# Antibody replacements against a class II ribonucleotide reductase

Target, from a bacterial class II ribonucleotide reductase: MQVLVLYSRQGCCLCEGLEQRLIALNLAGLGITLQVIDIDGQDVSPELKARYDLEVPVLVAQGRELPRVSPRLSSEGLFNWLHKVLVDSGLM

Starting antibody Fv: VH: QVQLVQSGAEVKKPGASVKVSCKASGYTFTLYAINWVRQAPRQGLEWMGMILPSSGSTRYAQKFKDRVTMTRDTSTSTVYMELSSLRSEDTAVYYCARLPGSFYDDDDFPYWGQGTLVTVSS VL: DIVMTQTPLSLSVTPGQPASISCRSSESLDQPGYPPGLYWYLHKPGQPPQLLIYLVSNRASGVPDRFSGSGSGTDFTLKISRVEAEDVGVYYCMQMKRAPYTFGGGTKVEIK

Modelled complex:
Amino acid sequence: MQVLVLYSRQGCCLCEGLEQRLIALNLAGLGITLQVIDIDGQDVSPELKARYDLEVPVLVAQGRELPRVSPRLSSEGLFNWLHKVLVDSGLM
Amino acid sequence: QVQLVQSGAEVKKPGASVKVSCKASGYTFTLYAINWVRQAPRQGLEWMGMILPSSGSTRYAQKFKDRVTMTRDTSTSTVYMELSSLRSEDTAVYYCARLPGSFYDDDDFPYWGQGTLVTVSS
Amino acid sequence: DIVMTQTPLSLSVTPGQPASISCRSSESLDQPGYPPGLYWYLHKPGQPPQLLIYLVSNRASGVPDRFSGSGSGTDFTLKISRVEAEDVGVYYCMQMKRAPYTFGGGTKVEIK
């Protein structure tokens, strides 16, 4: 199972919306497990927090930041987008 | 059609609790946060908190954090807001709302409950 | 918490004249790849708040084109090009960038 990381922040409207939509997808059907990382958490380095402080939400797979996802995609659109991005990046 | 239907008006004494319900219909309940907003007489709008119905995760305004509890029942598509240790200044109309700003939806339209008057008097 | 400051507290406007309401946030409402999370509502007694403008400048369905919004960062403005009697009420800005979401203190608009 590949890990898809979502860098997020508590109370971030876009972050929480993206998380909800990803949870609703069949990620297991893509061989993916979602991990959500709160950038304000105590296990997050100052460098990582500074990197994403103004950028959340950010999706990362195998250490590579994915392109920014459109907030207006349907659930099917989000699934297809994620699949295409992973294929195009050589991660799937 | 999207609808949010709230429970009826309540009269409470100081120190009591109130629990207001908000039943959602016409959309996928678990995809959208439900917010609670109140307005006391001659006061501004005040956001109290929200609940994410899929997980039950909540965010509360600091002012209410120790006195408010928001819960949901996904089998009935209903959200509850309970406010404890009531004071006279809690007299207000309480609204539940599905507010714009949700990600992954082309419907940026707000849907408000009809409001629930809670009166706190001795 | 993001503090929202509205000015003025009230406006008394001659019918047909313009009105302008300012909203300032204590931190930037900019969002990467998305418009700032700033909304304008009109609240009339006995009704739920009515959305006028979403994401800074987009008019909600059914809102007349005399309403317009603008701004970025920390400074936002709602303009009414010609105030009408039905526009009476209290106007609120609201941020939805980060919880706790917060309203401005309100601007009461009256017809003179």

The target site includes a helix running from Cys13 to Ala24, the preceding loop from Arg9 to Cys12, and the stretches Leu54 to Pro57 and Arg68 to Ser75. Antibody residues carry H: for the heavy chain or L: for the light, numbered sequentially along each chain; unprefixed residues are the target's. All structures and binding outcomes here are computer predictions, not measurements.

## Mutant 1

Are L:Pro32→Ser and L:Met96→Gln together favourable for binding?

Prediction: No, unfavourable. Neither this mutant nor the start can be placed reliably on the target, so contacts cannot explain the difference. The start remains the best design so far.

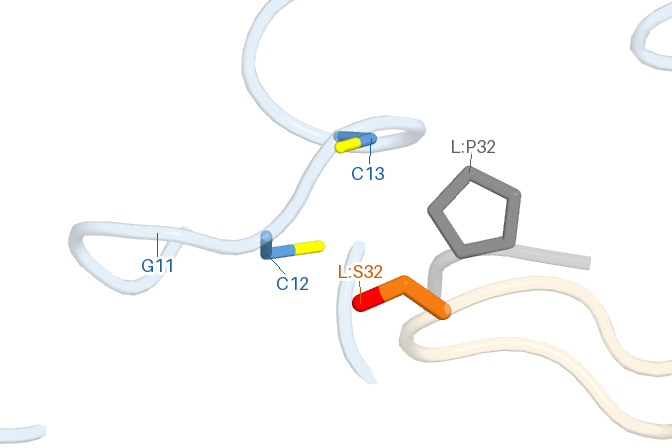
L:Pro32→Ser near Gly11, Cys12 and Cys13, with the old binder laid onto the new pose, the old side chain gray, the new one orange and target residues blue. In every panel, a dashed line is a polar contact in that particular model; the text goes by what most predictions agree on, which may be fewer bonds.

## Mutant 2

What do H:Ser54→Asn and H:Ser102→Tyr do to the interaction?

Prediction: They tighten it greatly. A well-defined pose appears, with H:Tyr102 in CDR-H3 resting against Cys13 and Leu14, and H:Asn54 in CDR-H2 just grazing Gln20 and Ile23. An aromatic ring suits the nonpolar start of the helix, though this pair alone cannot apportion the credit. Both replacements are carried forward.

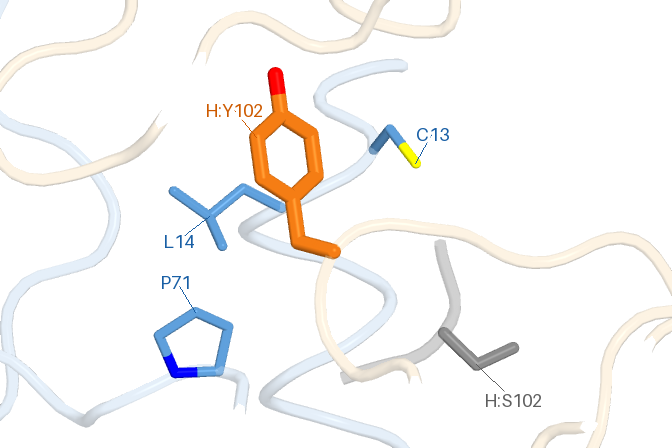
H:Ser102→Tyr near Cys13, Leu14 and Pro71, with the old binder laid onto the new pose.

## Mutant 3

Is H:Leu31→Gly with H:Phe103→Tyr an upgrade or a downgrade?

Prediction: A large downgrade, and it is dropped. Beforehand, H:Leu31 in CDR-H1 leans on Ala24, and H:Phe103 in CDR-H3 nestles among Leu14, Gly17, Leu18, Arg21 and Pro71. Afterwards, no dependable pose remains. Glycine removes a nonpolar side chain and tyrosine brings a hydroxyl into a largely hydrophobic pocket; either could be responsible.

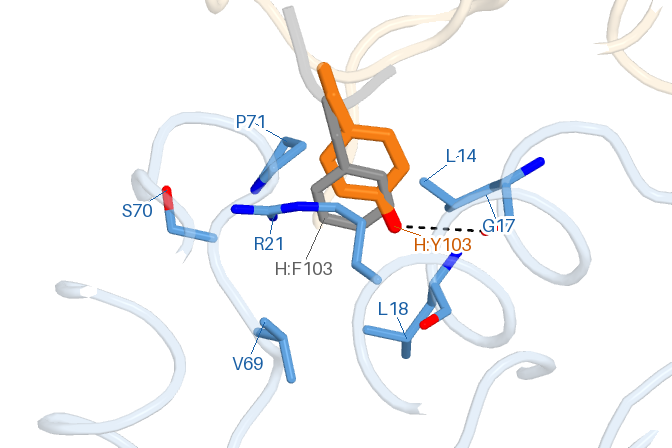
H:Phe103→Tyr among Leu14, Gly17, Leu18, Arg21 and Pro71.

## Mutant 4

Is H:Tyr102→Trp a favourable change for binding?

Prediction: No, unfavourable. Tryptophan keeps tyrosine's contact with Leu14 but trades Cys13 for Pro71. The larger ring may fit the start of the helix less well, and tyrosine stays.

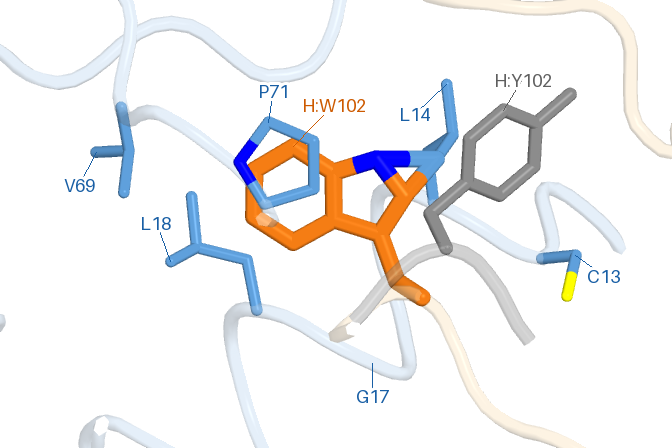
H:Tyr102→Trp near Cys13, Leu14 and Pro71.

## Mutant 5

What does L:Lys97→Trp do to the interaction?

Prediction: It tightens it. Old and new residues at this CDR-L3 position make the same backbone-to-backbone hydrogen bond with Cys13, but neighbouring L:Arg98 now settles against Cys12. The benefit may therefore be indirect, through the way the loop sits. Tryptophan joins the best design so far.

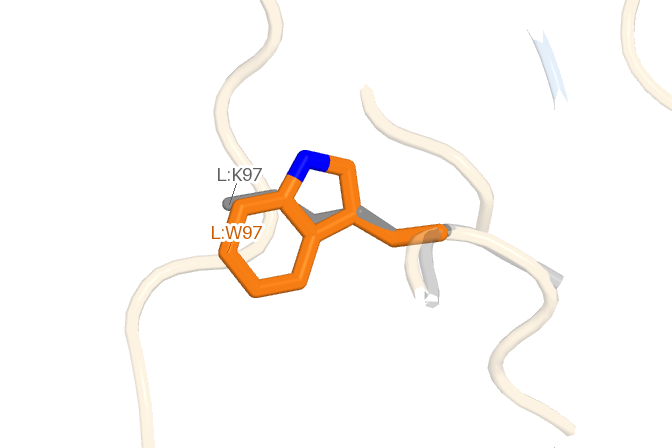
L:Lys97→Trp, with no target residue near enough to draw.

## Mutant 6

Is L:Gln31→Tyr an upgrade or a downgrade?

Prediction: A large downgrade. In CDR-L1, L:Gln31 lies against Leu14 and hydrogen-bonds to the backbone of Val56; with tyrosine, the antibody's placement becomes uncertain. A bulky ring probably cannot reproduce the geometry of the slender amide side chain. Glutamine stays.

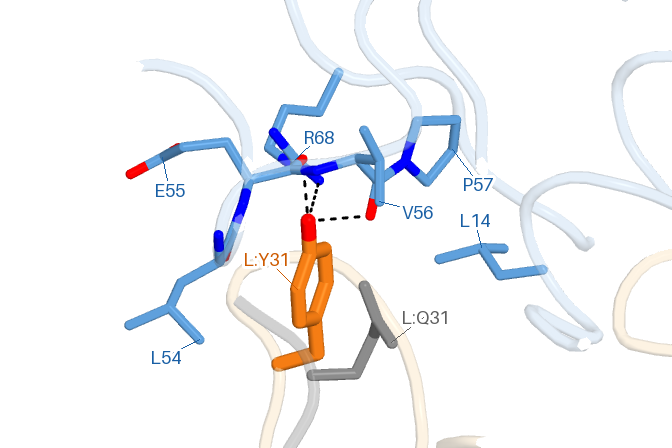
L:Gln31→Tyr near Leu14, Val56 and Pro57.

## Mutant 7

Is H:Tyr102→Ser favourable for binding?

Prediction: No, strongly unfavourable. Without the ring that covers Cys13 and Leu14, the defined pose disappears, even with H:Asn54 present. This suggests that tyrosine supplies much of the gain in mutant 2, serine being too small to cover the patch. Tyrosine is retained.

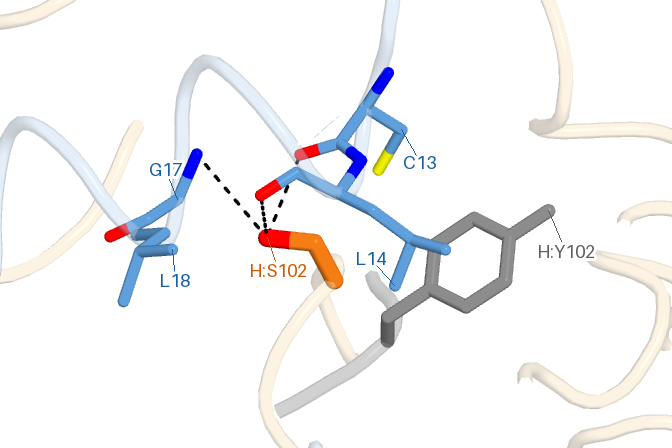
H:Tyr102→Ser near Cys13, Leu14, Gly17 and Leu18.

## Mutant 8

What do H:Phe103→Val and L:Tyr34→Met do to the interaction?

Prediction: They loosen it greatly, and neither is kept. H:Phe103 occupies the pocket between the helix and Pro71, while L:Tyr34 in CDR-L1 contacts Leu14, Arg68 and Pro71 and hydrogen-bonds to the Val69 backbone. The mutant has no reliable pose. Losing both rings plausibly uncovers Leu14 and Pro71, but their costs are not separated here.

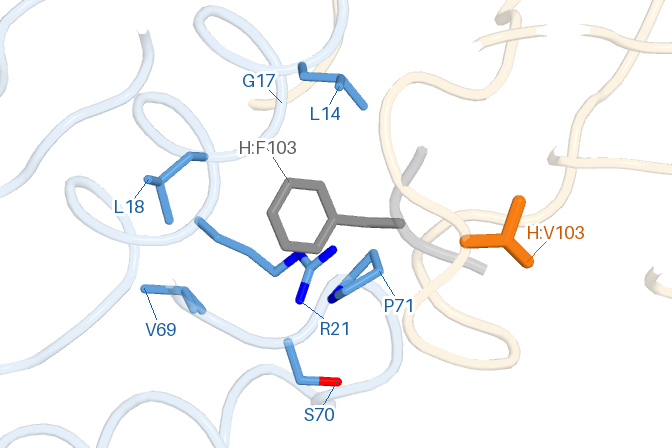
H:Phe103→Val among Leu14, Gly17, Leu18, Arg21 and Pro71.

## Mutant 9

Is H:Tyr102→Asn with H:Phe103→His an upgrade or a downgrade?

Prediction: A large downgrade, and it is discarded. The original rings together cover Cys13, Leu14, Gly17, Leu18, Arg21 and Pro71; their replacements yield no convincing complex. Smaller, more polar side chains probably suit this mostly nonpolar surface poorly, though neither can be singled out.

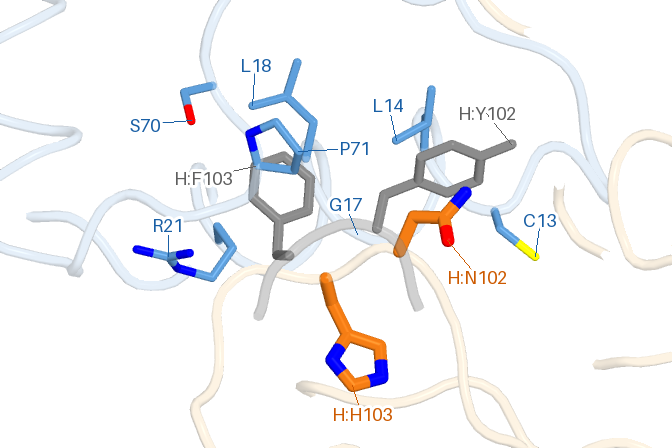
H:Tyr102→Asn and H:Phe103→His near Cys13, Leu14, Leu18, Arg21 and Pro71.

## Mutant 10

Is H:Gly101→Phe a favourable change for binding?

Prediction: No, strongly unfavourable. H:Gly101 only brushes Cys13, yet phenylalanine leaves the pose unresolved. There may be no room for a side chain, or CDR-H3 may need glycine's backbone freedom to position the two rings that follow. Glycine stays.

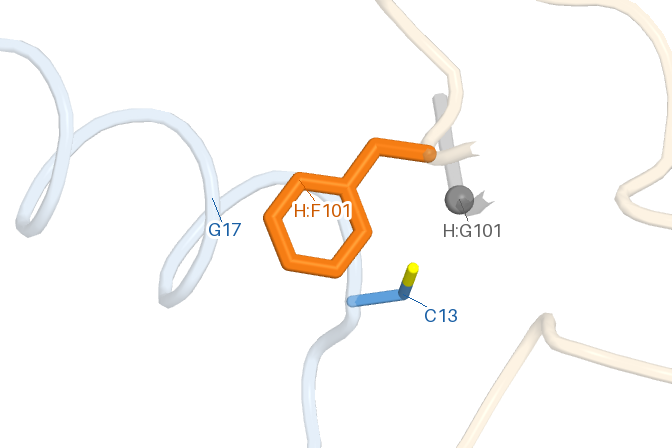
H:Gly101→Phe near Cys13 and Gly17.

## Mutant 11

What does L:Tyr34→Met alone do to the interaction?

Prediction: It loosens it greatly. Tyrosine spans Leu14, Arg68 and Pro71 and hydrogen-bonds to the Val69 backbone, whereas methionine gives no trustworthy pose, even with H:Phe103 intact. Hydrophobicity without the ring and hydroxyl appears insufficient, and tyrosine is kept.

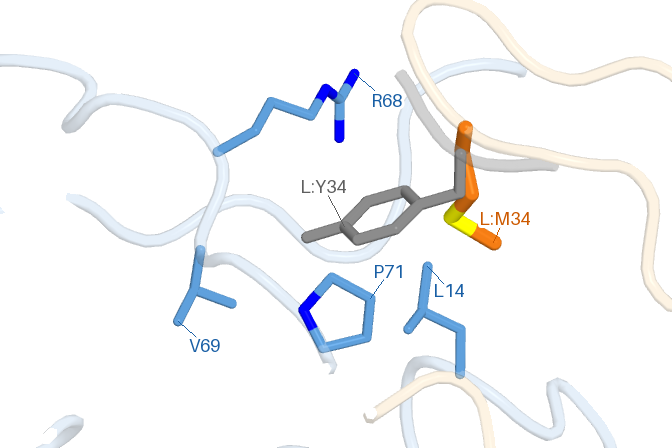
L:Tyr34→Met near Leu14, Arg68, Val69 and Pro71, with the mutant laid onto the earlier design's pose.

## Mutant 12

Is H:Gly101→Ala with H:Asp108→Ser an upgrade or a downgrade?

Prediction: A large downgrade, and neither is adopted. H:Gly101 grazes Cys13 and H:Asp108 makes no lasting target contact, so direct contacts hardly explain why the defined pose is lost. Either replacement might reshape CDR-H3; a need for glycine would agree with mutant 10.

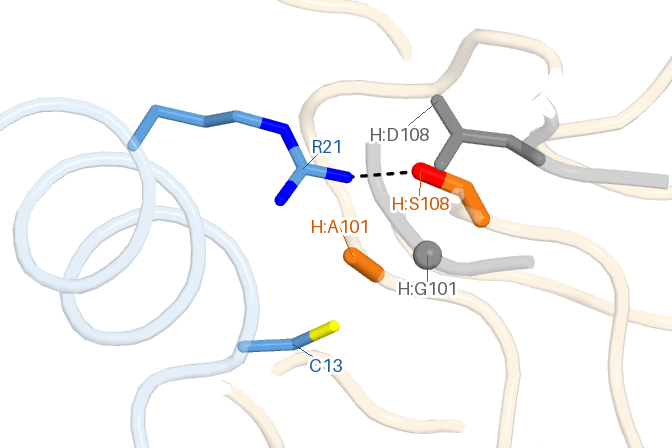
H:Gly101→Ala and H:Asp108→Ser, shown with Cys13 and Arg21.

## Mutant 13

Is L:Pro32→Ser alone favourable for binding?

Prediction: No, strongly unfavourable. Proline makes only glancing contact with Leu54 and Arg68, yet the serine mutant cannot be placed with confidence. Proline's rigid ring may brace CDR-L1 so that L:Gln31 and L:Tyr34 meet the target backbone. Proline stays.

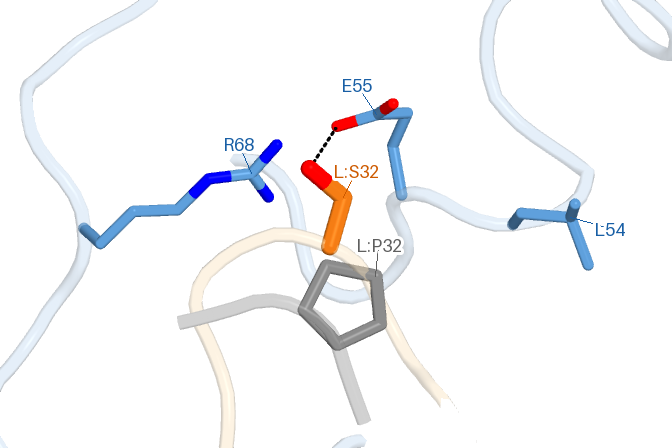
L:Pro32→Ser near Leu54, Glu55 and Arg68.

## Mutant 14

What does H:Leu31→Arg do to the interaction?

Prediction: It loosens it. Arginine exchanges leucine's nonpolar contact with Ala24 for a hydrogen bond to Ser75, and brings a positive charge close to Arg21. Repulsion and lost packing probably outweigh the new bond. Leucine is retained.

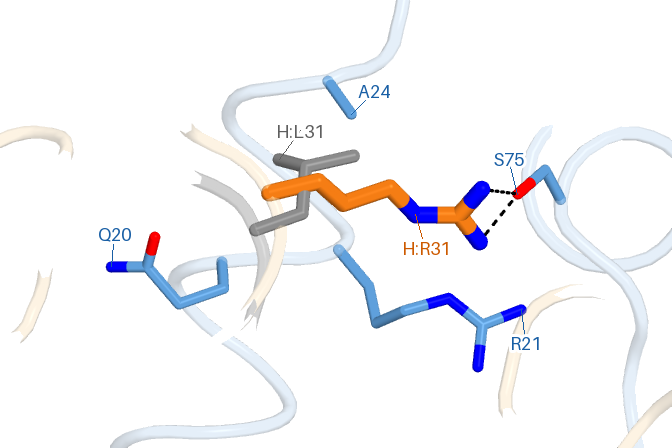
H:Leu31→Arg near Gln20, Arg21, Ala24 and Ser75.

## Mutant 15

Is H:Gly101→Ser with L:Trp97→Ala an upgrade or a downgrade?

Prediction: A large downgrade, and it is set aside. Both original residues meet Cys13, H:Gly101 lightly and L:Trp97 through a backbone hydrogen bond; the mutant has no settled pose. Either loop could be disturbed, so the loss cannot be assigned to one replacement.

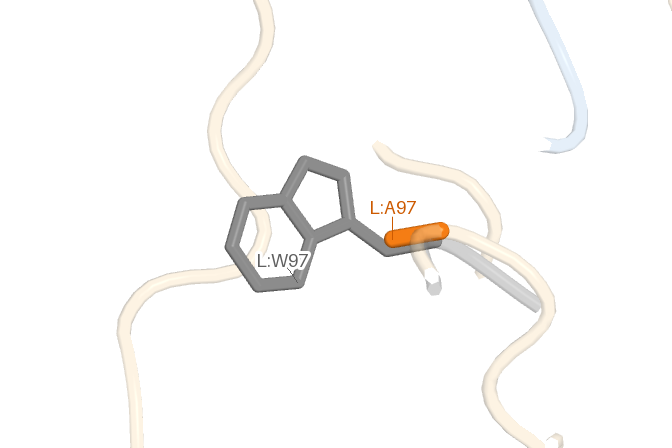
L:Trp97→Ala, with no target residue near enough to draw.

## Mutant 16

Are H:Leu31→His and L:Pro32→Trp together favourable for binding?

Prediction: No, strongly unfavourable. H:Leu31 rests on Ala24 and L:Pro32 skims Leu54 and Arg68, but the mutant's placement is too uncertain to assign contacts. Losing proline could suffice, as mutant 13 suggests, although polar histidine may also suit Ala24 poorly. Both replacements are dropped.

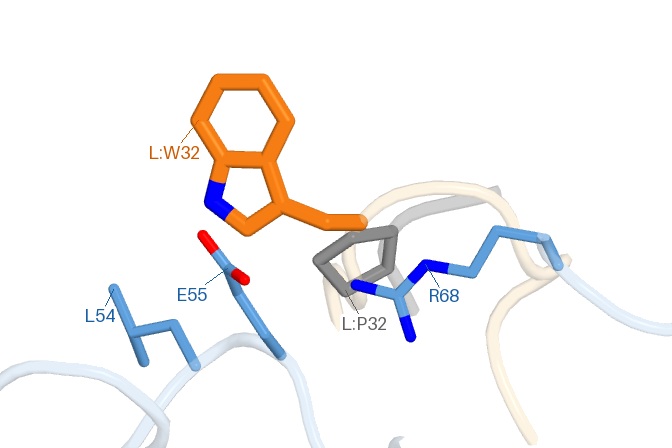
L:Pro32→Trp near Leu54, Glu55 and Arg68.

## Mutant 17

What does L:Arg98→Met do to the interaction?

Prediction: It tightens it. In CDR-L3, arginine touches Cys12 but holds its positive charge near Arg9. Methionine lies against Arg9, Gly11 and Cys12. A flexible, uncharged side chain probably relieves the repulsion and follows this loop more closely. It is carried forward.

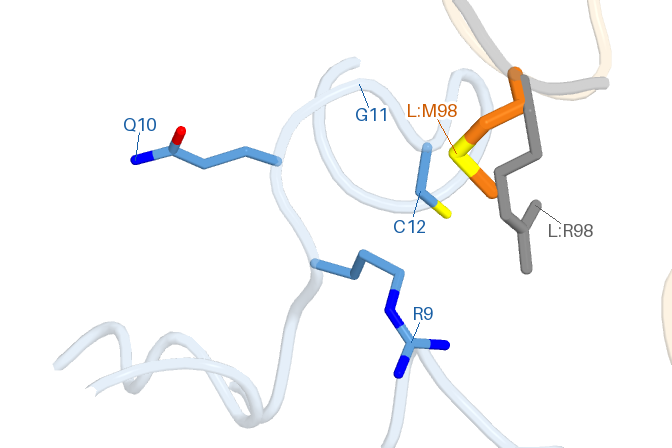
L:Arg98→Met near Arg9, Gln10, Gly11 and Cys12.

## Mutant 18

Is H:Tyr32→Leu with L:Met98→His an upgrade or a downgrade?

Prediction: A large downgrade, and neither is kept. In CDR-H1, leucine loses tyrosine's faint contacts with Gln20 and Arg21. L:His98 still meets Gly11 and Cys12 but no longer Arg9. These modest losses do not fully explain so large a drop, and either replacement may contribute.

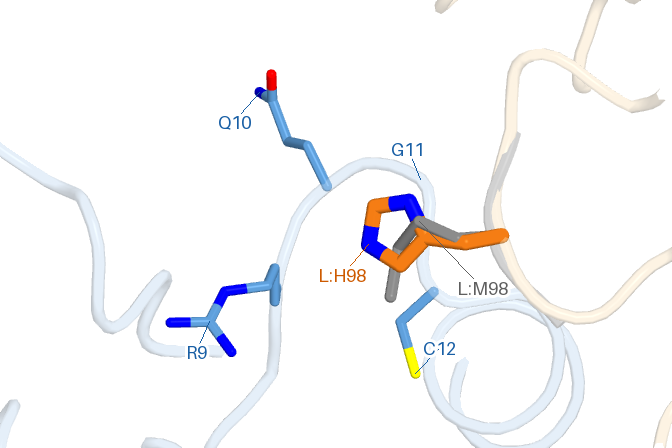
L:Met98→His near Arg9, Gln10, Gly11 and Cys12.

## The best design overall

Mutant 17 is the best design, carrying H:Ser54→Asn, H:Ser102→Tyr, L:Lys97→Trp and L:Arg98→Met. Its predicted binding is far better than the start's, and its interface is modelled with confidence.

Final sequence: VH: QVQLVQSGAEVKKPGASVKVSCKASGYTFTLYAINWVRQAPRQGLEWMGMILPNSGSTRYAQKFKDRVTMTRDTSTSTVYMELSSLRSEDTAVYYCARLPGYFYDDDDFPYWGQGTLVTVSS VL: DIVMTQTPLSLSVTPGQPASISCRSSESLDQPGYPPGLYWYLHKPGQPPQLLIYLVSNRASGVPDRFSGSGSGTDFTLKISRVEAEDVGVYYCMQMWMAPYTFGGGTKVEIK

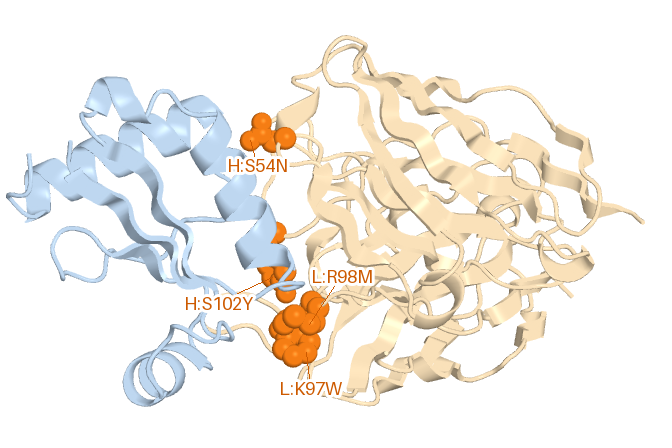
The whole final complex, with the target pale blue, the binder pale orange and side chains that differ from the start as orange spheres.

## What this target wants from a binder

The predictions favour three aromatic side chains around Leu14: H:Tyr102 beside Cys13, H:Phe103 between the helix and Pro71, and L:Tyr34 reaching the Val69 backbone. Both tyrosines are supported by single replacements, while H:Phe103 changes only in pairs. L:Gln31 adds a slim polar side chain that bonds to the Val56 backbone.

Along Arg9 to Cys13, they favour uncharged, flexible L:Met98 with tryptophan beside it. L:Trp97 and L:Ala99 form backbone hydrogen bonds with Cys13 and Gly11 respectively, and L:Met96 and L:Tyr101 also contact Cys13. Elsewhere, nonpolar H:Leu31 covers Ala24. The model also shows salt bridges from H:Arg59 to Glu16 and H:Asp105 to Arg21, and a hydrogen bond from L:Tyr54 to Arg72, though no mutant tests these three.

The predictions argue against positive charge beside Arg9 or Arg21, against shrinking the central aromatics, and against extra bulk at H:Tyr102 or L:Gln31. They also favour keeping H:Gly101 and L:Pro32, which scarcely meet the target but probably shape the loops that do.